An arginine juts from a β-strand of TsaE, the tRNA threonylcarbamoyladenosine biosynthesis protein, with helices lying to either side of the strand. That surface is the target site for an 84-residue minibinder, which lays its own fourth strand alongside the target's and pairs with it through backbone hydrogen bonds.

The target sequence: MGEVQMTALAARLAPALKPPFCLHLHGDLGAGKTTFVRALIQGMGYAGRVKSPTYGLLEHYPLADVQVLHLDLYRIGDPEELEFLGITDLFDEKTVLLAEWPERGGALLPAADAVLEFNHSGTERRVTILPYSSSGNALCHSFQRLL

The starting binder: MGRKVKFKIRLNGKTIFINMLIERRKDENGEPYWELAVITKEGNKIVINVSRYEKLEDALDRMDELIEMIYERADEVELLEEIN

Co-folded model of the target and the binder:
Amino acid sequence: MGEVQMTALAARLAPALKPPFCLHLHGDLGAGKTTFVRALIQGMGYAGRVKSPTYGLLEHYPLADVQVLHLDLYRIGDPEELEFLGITDLFDEKTVLLAEWPERGGALLPAADAVLEFNHSGTERRVTILPYSSSGNALCHSFQRLL
Amino acid sequence: MGRKVKFKIRLNGKTIFINMLIERRKDENGEPYWELAVITKEGNKIVINVSRYEKLEDALDRMDELIEMIYERADEVELLEEIN
Repeated sequence: MGEVQMTALAARLAPALKPPFCLHLHGDLGAGKTTFVRALIQGMGYAGRVKSPTYGLLEHYPLADVQVLHLDLYRIGDPEELEFLGITDLFDEKTVLLAEWPERGGALLPAADAVLEFNHSGTERRVTILPYSSSGNALCHSFQRLL
Repeated sequence: MGRKVKFKIRLNGKTIFINMLIERRKDENGEPYWELAVITKEGNKIVINVSRYEKLEDALDRMDELIEMIYERADEVELLEEIN
């Protein structure tokens, strides 16, 4: 698997993520989304241990001037569980939200500023970045300049 | 040592930027491999394709094949950067 490849991609993207921002990550199980998210959080400056959201669906990473929320909806039973997490109240002007399996969140999940689609075939990996807002467009422009 | 090539092309009335990069990397077990990254930008859409090769010559052959396709299919081609 391309764990090193996902880490390298995340390191390139991390400087371009500016709050507020909602990033949706699509892809099958094992496509590298969680590895990418861990590397992204570390690339944004979090020095601590990055854990997968275990039973709360949500992990919280406070940085100096940014709050990063990592939401993994793979095991969500009912979209209303997002209501109990208070995700709408937690997502503010200093927040970067990273949502895995966003299709399971329904209308309660904040709308994406950009979408990452993870695919692979044989030895190839493909990541597509699709902007859905002016912030998403800015991410794509900033990412291109970093290349 | 890797190779880097950047293009600006016109294809079917659209401007597309294409960056290709070959770099040596190590996998999870510390074993070396060569990575070909092809990054395209059309408007605001970015597509990143990465491929893994055990031999540099195979990565270079694939990059040369892609370059040939660019010159065969694009309406206009501008080479922006080449590092061998």

Every structure and binding outcome here is a computer prediction, not a measurement. Each variant is made from, and compared with, the best design so far, which we'll call the baseline.

The first mutation is N49D, on the binder's fourth strand, where N49 rests against that arginine, the target's R126, and hydrogen-bonds to it. N49D probably leaves the binder holding the target more tightly. Aspartate has nearly the same shape as asparagine but carries a negative charge, and the salt bridge it forms with R126 is the likely reason. Another salt bridge appears between binder E23 and target R12. D49 joins the baseline.

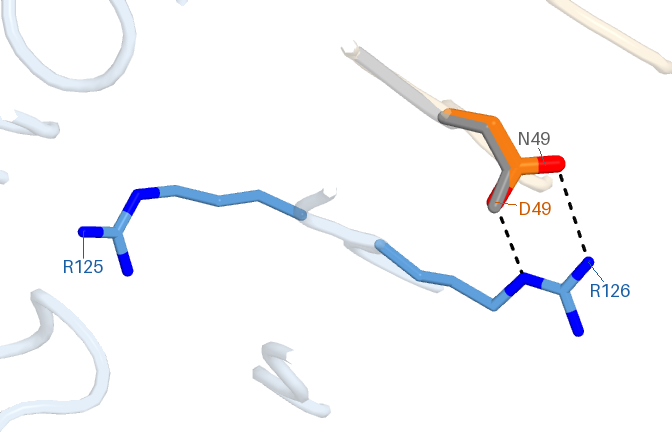
N49D beside target R125 and R126, with the old side chain in gray, the new one in orange and target residues in blue. Each close-up shows one of several predicted models, with close polar atoms joined by dashes; the discussion ignores those that don't recur across predictions.

Next, N44G and V50L arrive together. The binder's loop residue N44 touches target P131 and hydrogen-bonds to N137, while V50, on the fourth strand, touches target Q5 and pairs with the backbone of R125. As far as predicted binding goes, the pair is beneficial, and both are kept. G44 only grazes the target, and L50 has the same partners as valine. Glycine may relax the loop, or leucine may fit better against Q5, but neither can be credited alone.

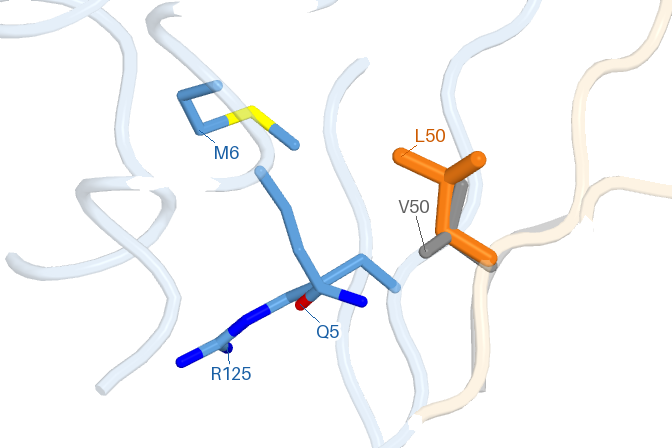
V50L with target Q5, M6 and R125.

I39V trims a carbon from a third-strand side chain that leans on L147, the target's last residue. The prediction flags this as a possible no-op for affinity, so I39 stays. Valine still reaches L147, suggesting the extra carbon is dispensable, and binder R52 picks up a contact with target Q5.

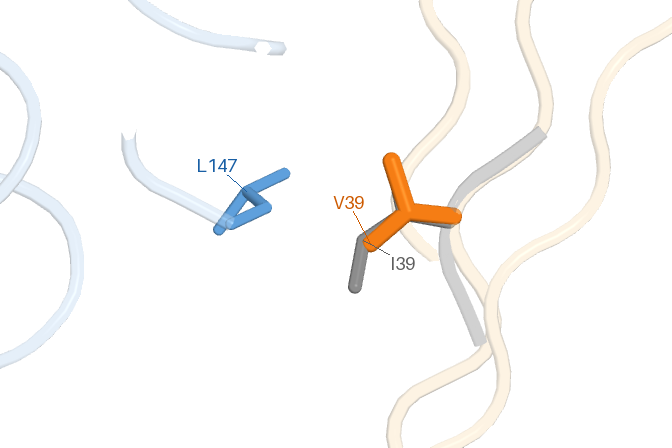
I39V with target L147.

Also on the binder's third strand, E35D shortens a residue that skims target Q5, and K41L replaces one that lies against target Q144 and hydrogen-bonds to it. Carrying both, the binder is unchanged in predicted binding, and neither is adopted. D35 gains a hydrogen bond to Q5, while L41 touches Q144 without one. The effects may cancel, or both may be small.

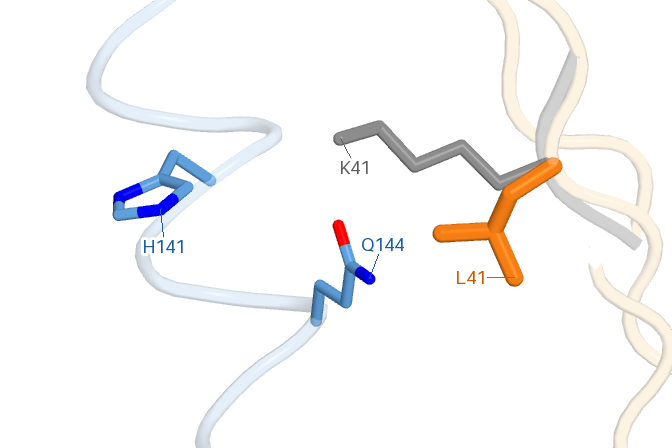
K41L with target H141 and Q144.

K41R swaps the same lysine, the partner of target Q144, for another long, positive residue. This probably leaves the binder attached just as tightly as before. Arginine reproduces both the hydrogen bond and the packing, so the interface apparently sees little difference. The baseline stands.

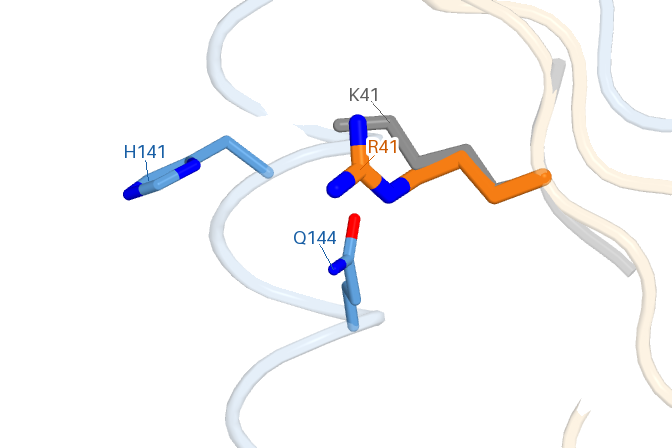
K41R with target H141 and Q144.

Y33F removes the hydroxyl from a third-strand tyrosine in glancing contact with target V4 and Q5. For modelled binding, the mutation is beneficial. F33 now settles against Q5, perhaps because a ring with no hydroxyl to keep hydrated can sit closer to the target's helix. It is carried forward.

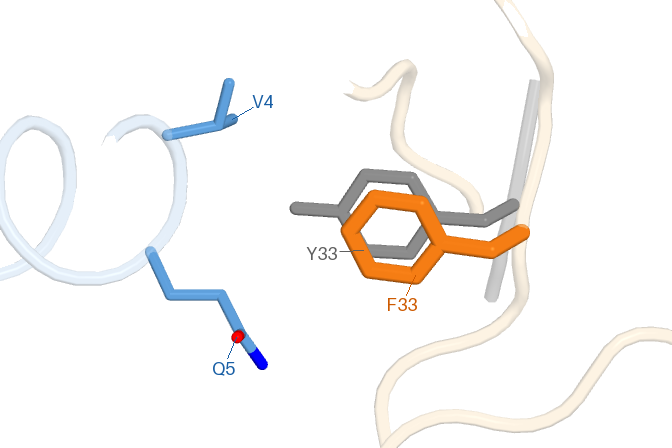
Y33F with target V4 and Q5.

K41N puts a short, neutral amide in place of the lysine that touches and hydrogen-bonds to target Q144. The prediction flags a possible affinity gain, and N41 enters the baseline. It keeps the hydrogen bond without the packing, and binder N19 comes into contact with target L147. Since neither leucine (alongside E35D) nor arginine helped, the advantage may lie in making that bond with a shorter, less flexible side chain.

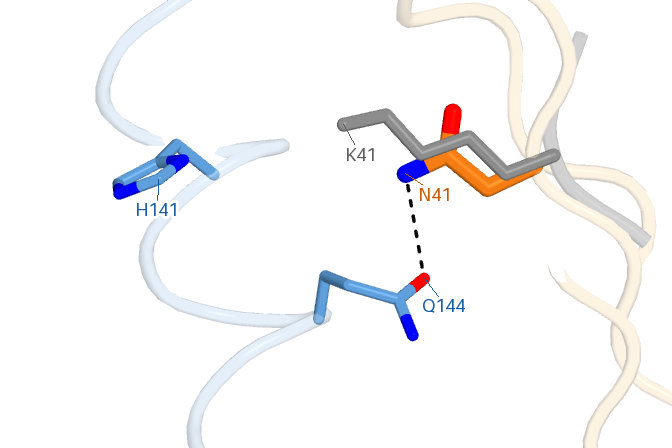
K41N with target H141 and Q144.

I46P and R52E both alter the binder's fourth strand. I46 pairs with the backbone of target I129 and nestles among I129, C140 and F143, while R52 lies against target M1 and T123. With both mutations, predicted binding is severely impaired, and the variant is dropped.

The new residues keep those contacts in the model, but elsewhere binder N19, F33 and K45 lose hold of target L147, Q5 and T128, respectively, though binder V47 picks up T128. Proline lacks a backbone NH and suits strands poorly, so it may distort the pairing. The charge reversal at position 52 could also contribute.

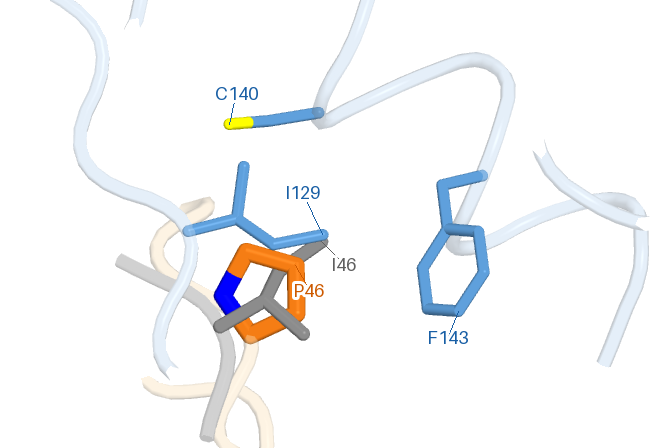
I46P with target I129, C140 and F143.

G2L adds a hydrophobic side chain near the binder's N-terminus, where glycine has no lasting contact with the target. The binder probably holds on just as tightly. Leucine finds no stable partner either, which would explain the result, and G2 remains.

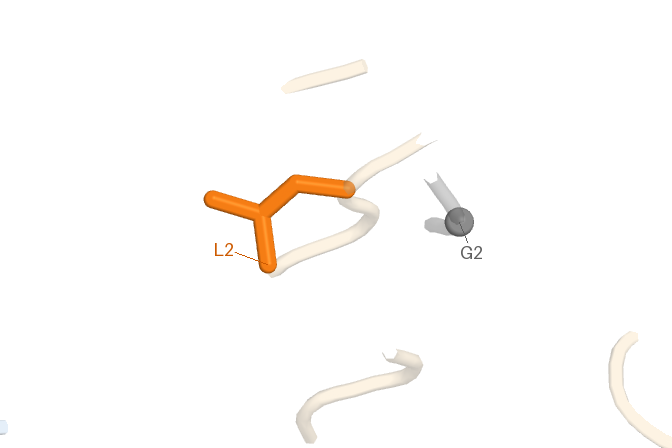
G2L, with no target residue close enough to be drawn.

R52K keeps the positive charge on the binder residue that meets target M1 and T123. In terms of computed binding, it is neutral. Lysine only brushes M1, Q5 and T123, so arginine's closer fit seems to be worth little. The baseline retains R52.

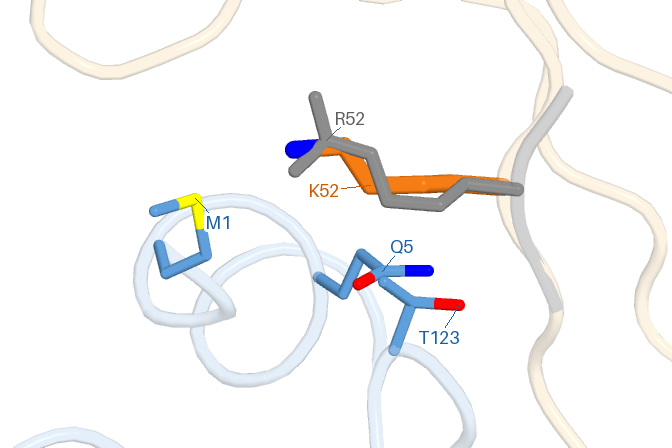
R52K with target M1, Q5 and T123.

G43D places a negative charge in a binder loop, at a position with no consistent target contact. The forecast is that affinity may not move at all. Aspartate also fails to engage the target, presumably remaining in solvent, and is not kept.

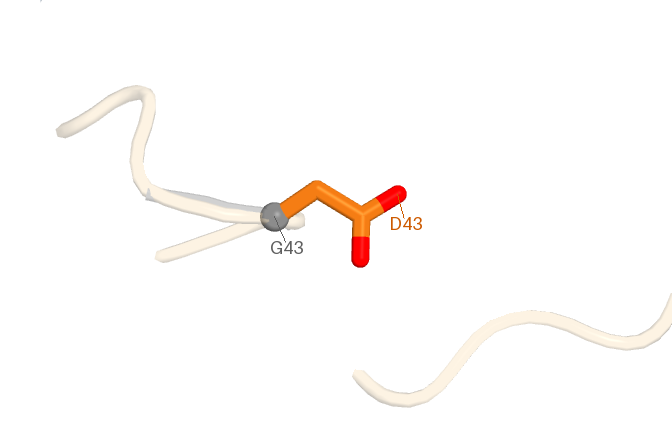
G43D, with no target residue near enough to show.

K45R changes a fourth-strand lysine that lies across target T128 and L130. Carrying it, the binder matches the baseline in expected binding. Arginine covers the same two residues, suggesting that either long side chain will serve, and K45 stays.

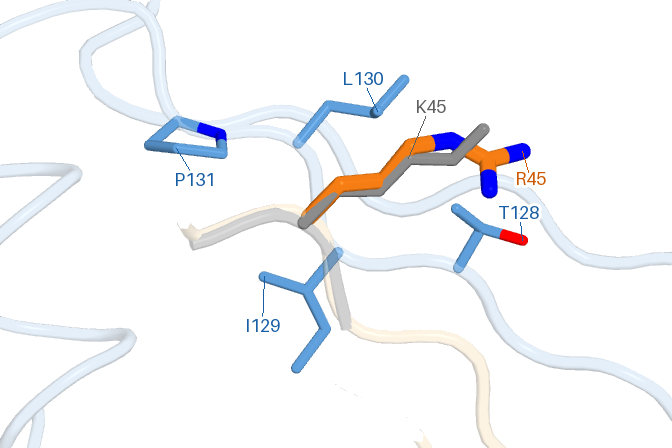
K45R with target T128, I129, L130 and P131.

On the binder's first strand, K6Y replaces a lysine that hydrogen-bonds to the backbone of target L147. The mutation probably leaves binding as tight as it was. Tyrosine bonds to target Q144 instead, which looks like an even trade, and the baseline is unchanged.

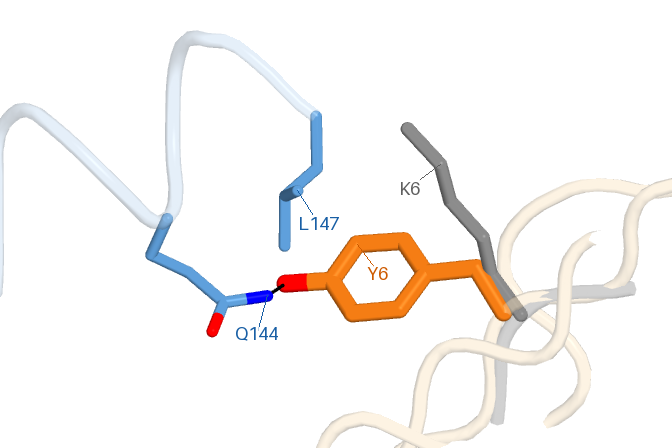
K6Y with target Q144 and L147.

L21R changes a second-strand leucine that sits just within reach of target R12. Where predicted binding is concerned, this is detrimental. The new arginine brings its positive charge close to that of R12, making repulsion the likely cause. L21 is retained.

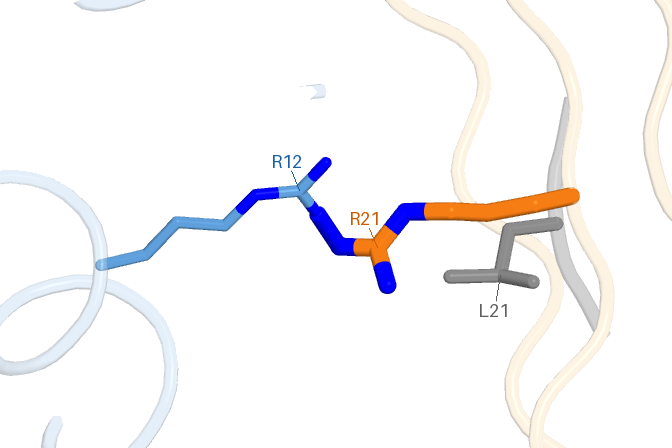
L21R with target R12.

Along the same binder strand, N19T replaces the asparagine resting on target L147. The model flags a possible gain in affinity, and T19 joins the baseline. Threonine touches the same leucine, so the contacts alone don't explain the result. Its branched side chain favors strands and offers a methyl group, either of which might help.

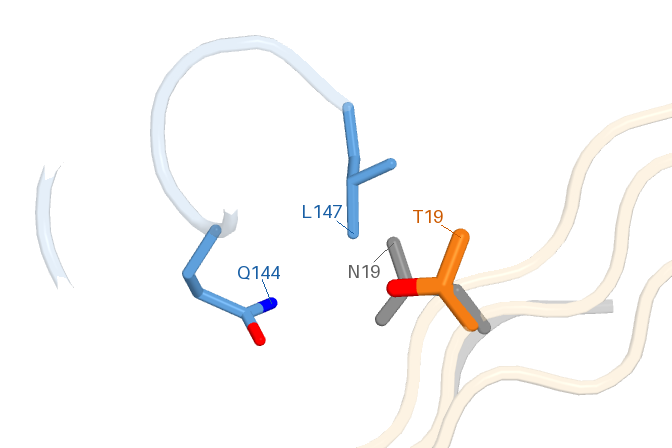
N19T with target Q144 and L147.

K4P alters a first-strand lysine that makes only faint contact with target L147. With this mutation, the binder falls behind the baseline in predicted binding, so K4 stays. Proline has no persistent target contact, but with so little contact to lose, a disturbed binder strand seems the likelier cause.

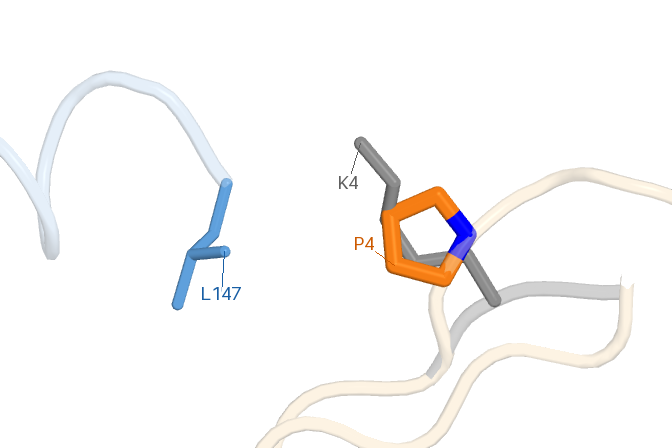
K4P with target L147.

V47I and R52Y return to the fourth strand, where V47 touches target R126 and R52 meets target M1 and T123. Together they probably loosen the binder's grip, and both are discarded. I47 still touches R126, while Y52 keeps M1 and trades T123 for Q5.

Binder K4 gains a hydrogen bond to the backbone of target L147, but binder R25 leaves target V4, and binder E28 and E35 lose their hydrogen bonds to target M1 and Q5. The tyrosine may be unsettling the target's N-terminal region, though its effect can't be separated from that of V47I.

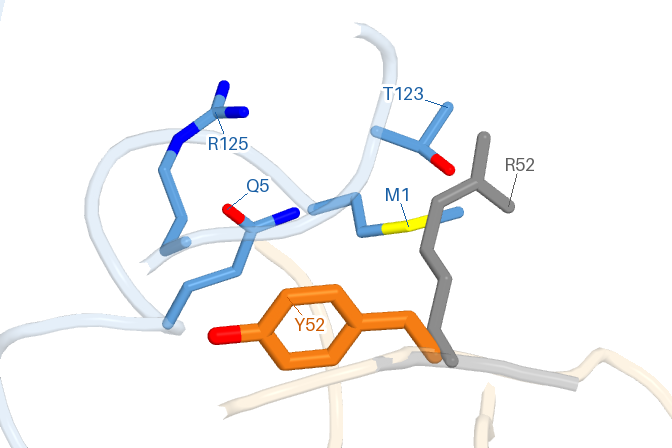
R52Y with target M1, Q5, T123 and R125.

The best design overall carries N19T, Y33F, K41N, N44G, N49D and V50L. It is predicted to bind far better than the starting binder, and its interface is modelled with confidence.

Its sequence: MGRKVKFKIRLNGKTIFITMLIERRKDENGEPFWELAVITNEGGKIVIDLSRYEKLEDALDRMDELIEMIYERADEVELLEEIN

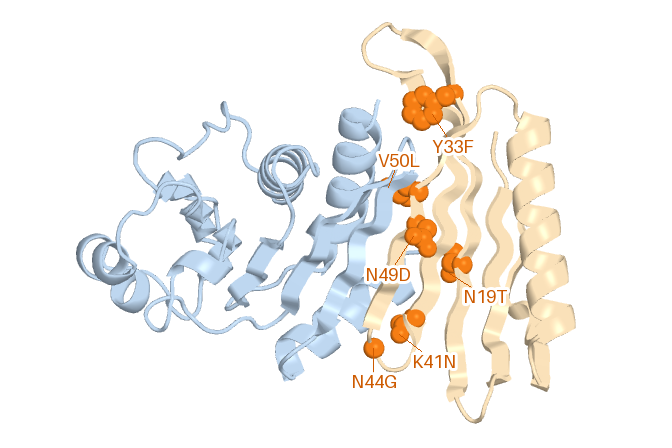
The whole final complex, with the target in pale blue, the binder in pale orange and side chains that differ from the start as orange spheres.

Against TsaE, the predictions favor a binder built around a regular paired strand. Binder I46, I48 and L50 hydrogen-bond to the backbones of target I129, V127 and R125, and the two isoleucines supply hydrophobic packing around target I129 and F143. The target's arginines are best met with acids, D49 for R126 and E23 for R12.

On the flanks, the predictions favor a nonpolar ring at binder position 33 against target M1, V4 and Q5, a short hydrogen-bonding amide at 41 for target Q144, and threonine at 19 plus a branched hydrophobic residue at 39 for target L147. Glycine at 44 and leucine at 50 are supported only as a pair, while positions 45 and 52 accept either lysine or arginine. The predictions argue against adding positive charge near target R12 and against proline in the binder's strands. Glutamate or tyrosine at binder position 52 also deserves caution, although each was tried only alongside another mutation.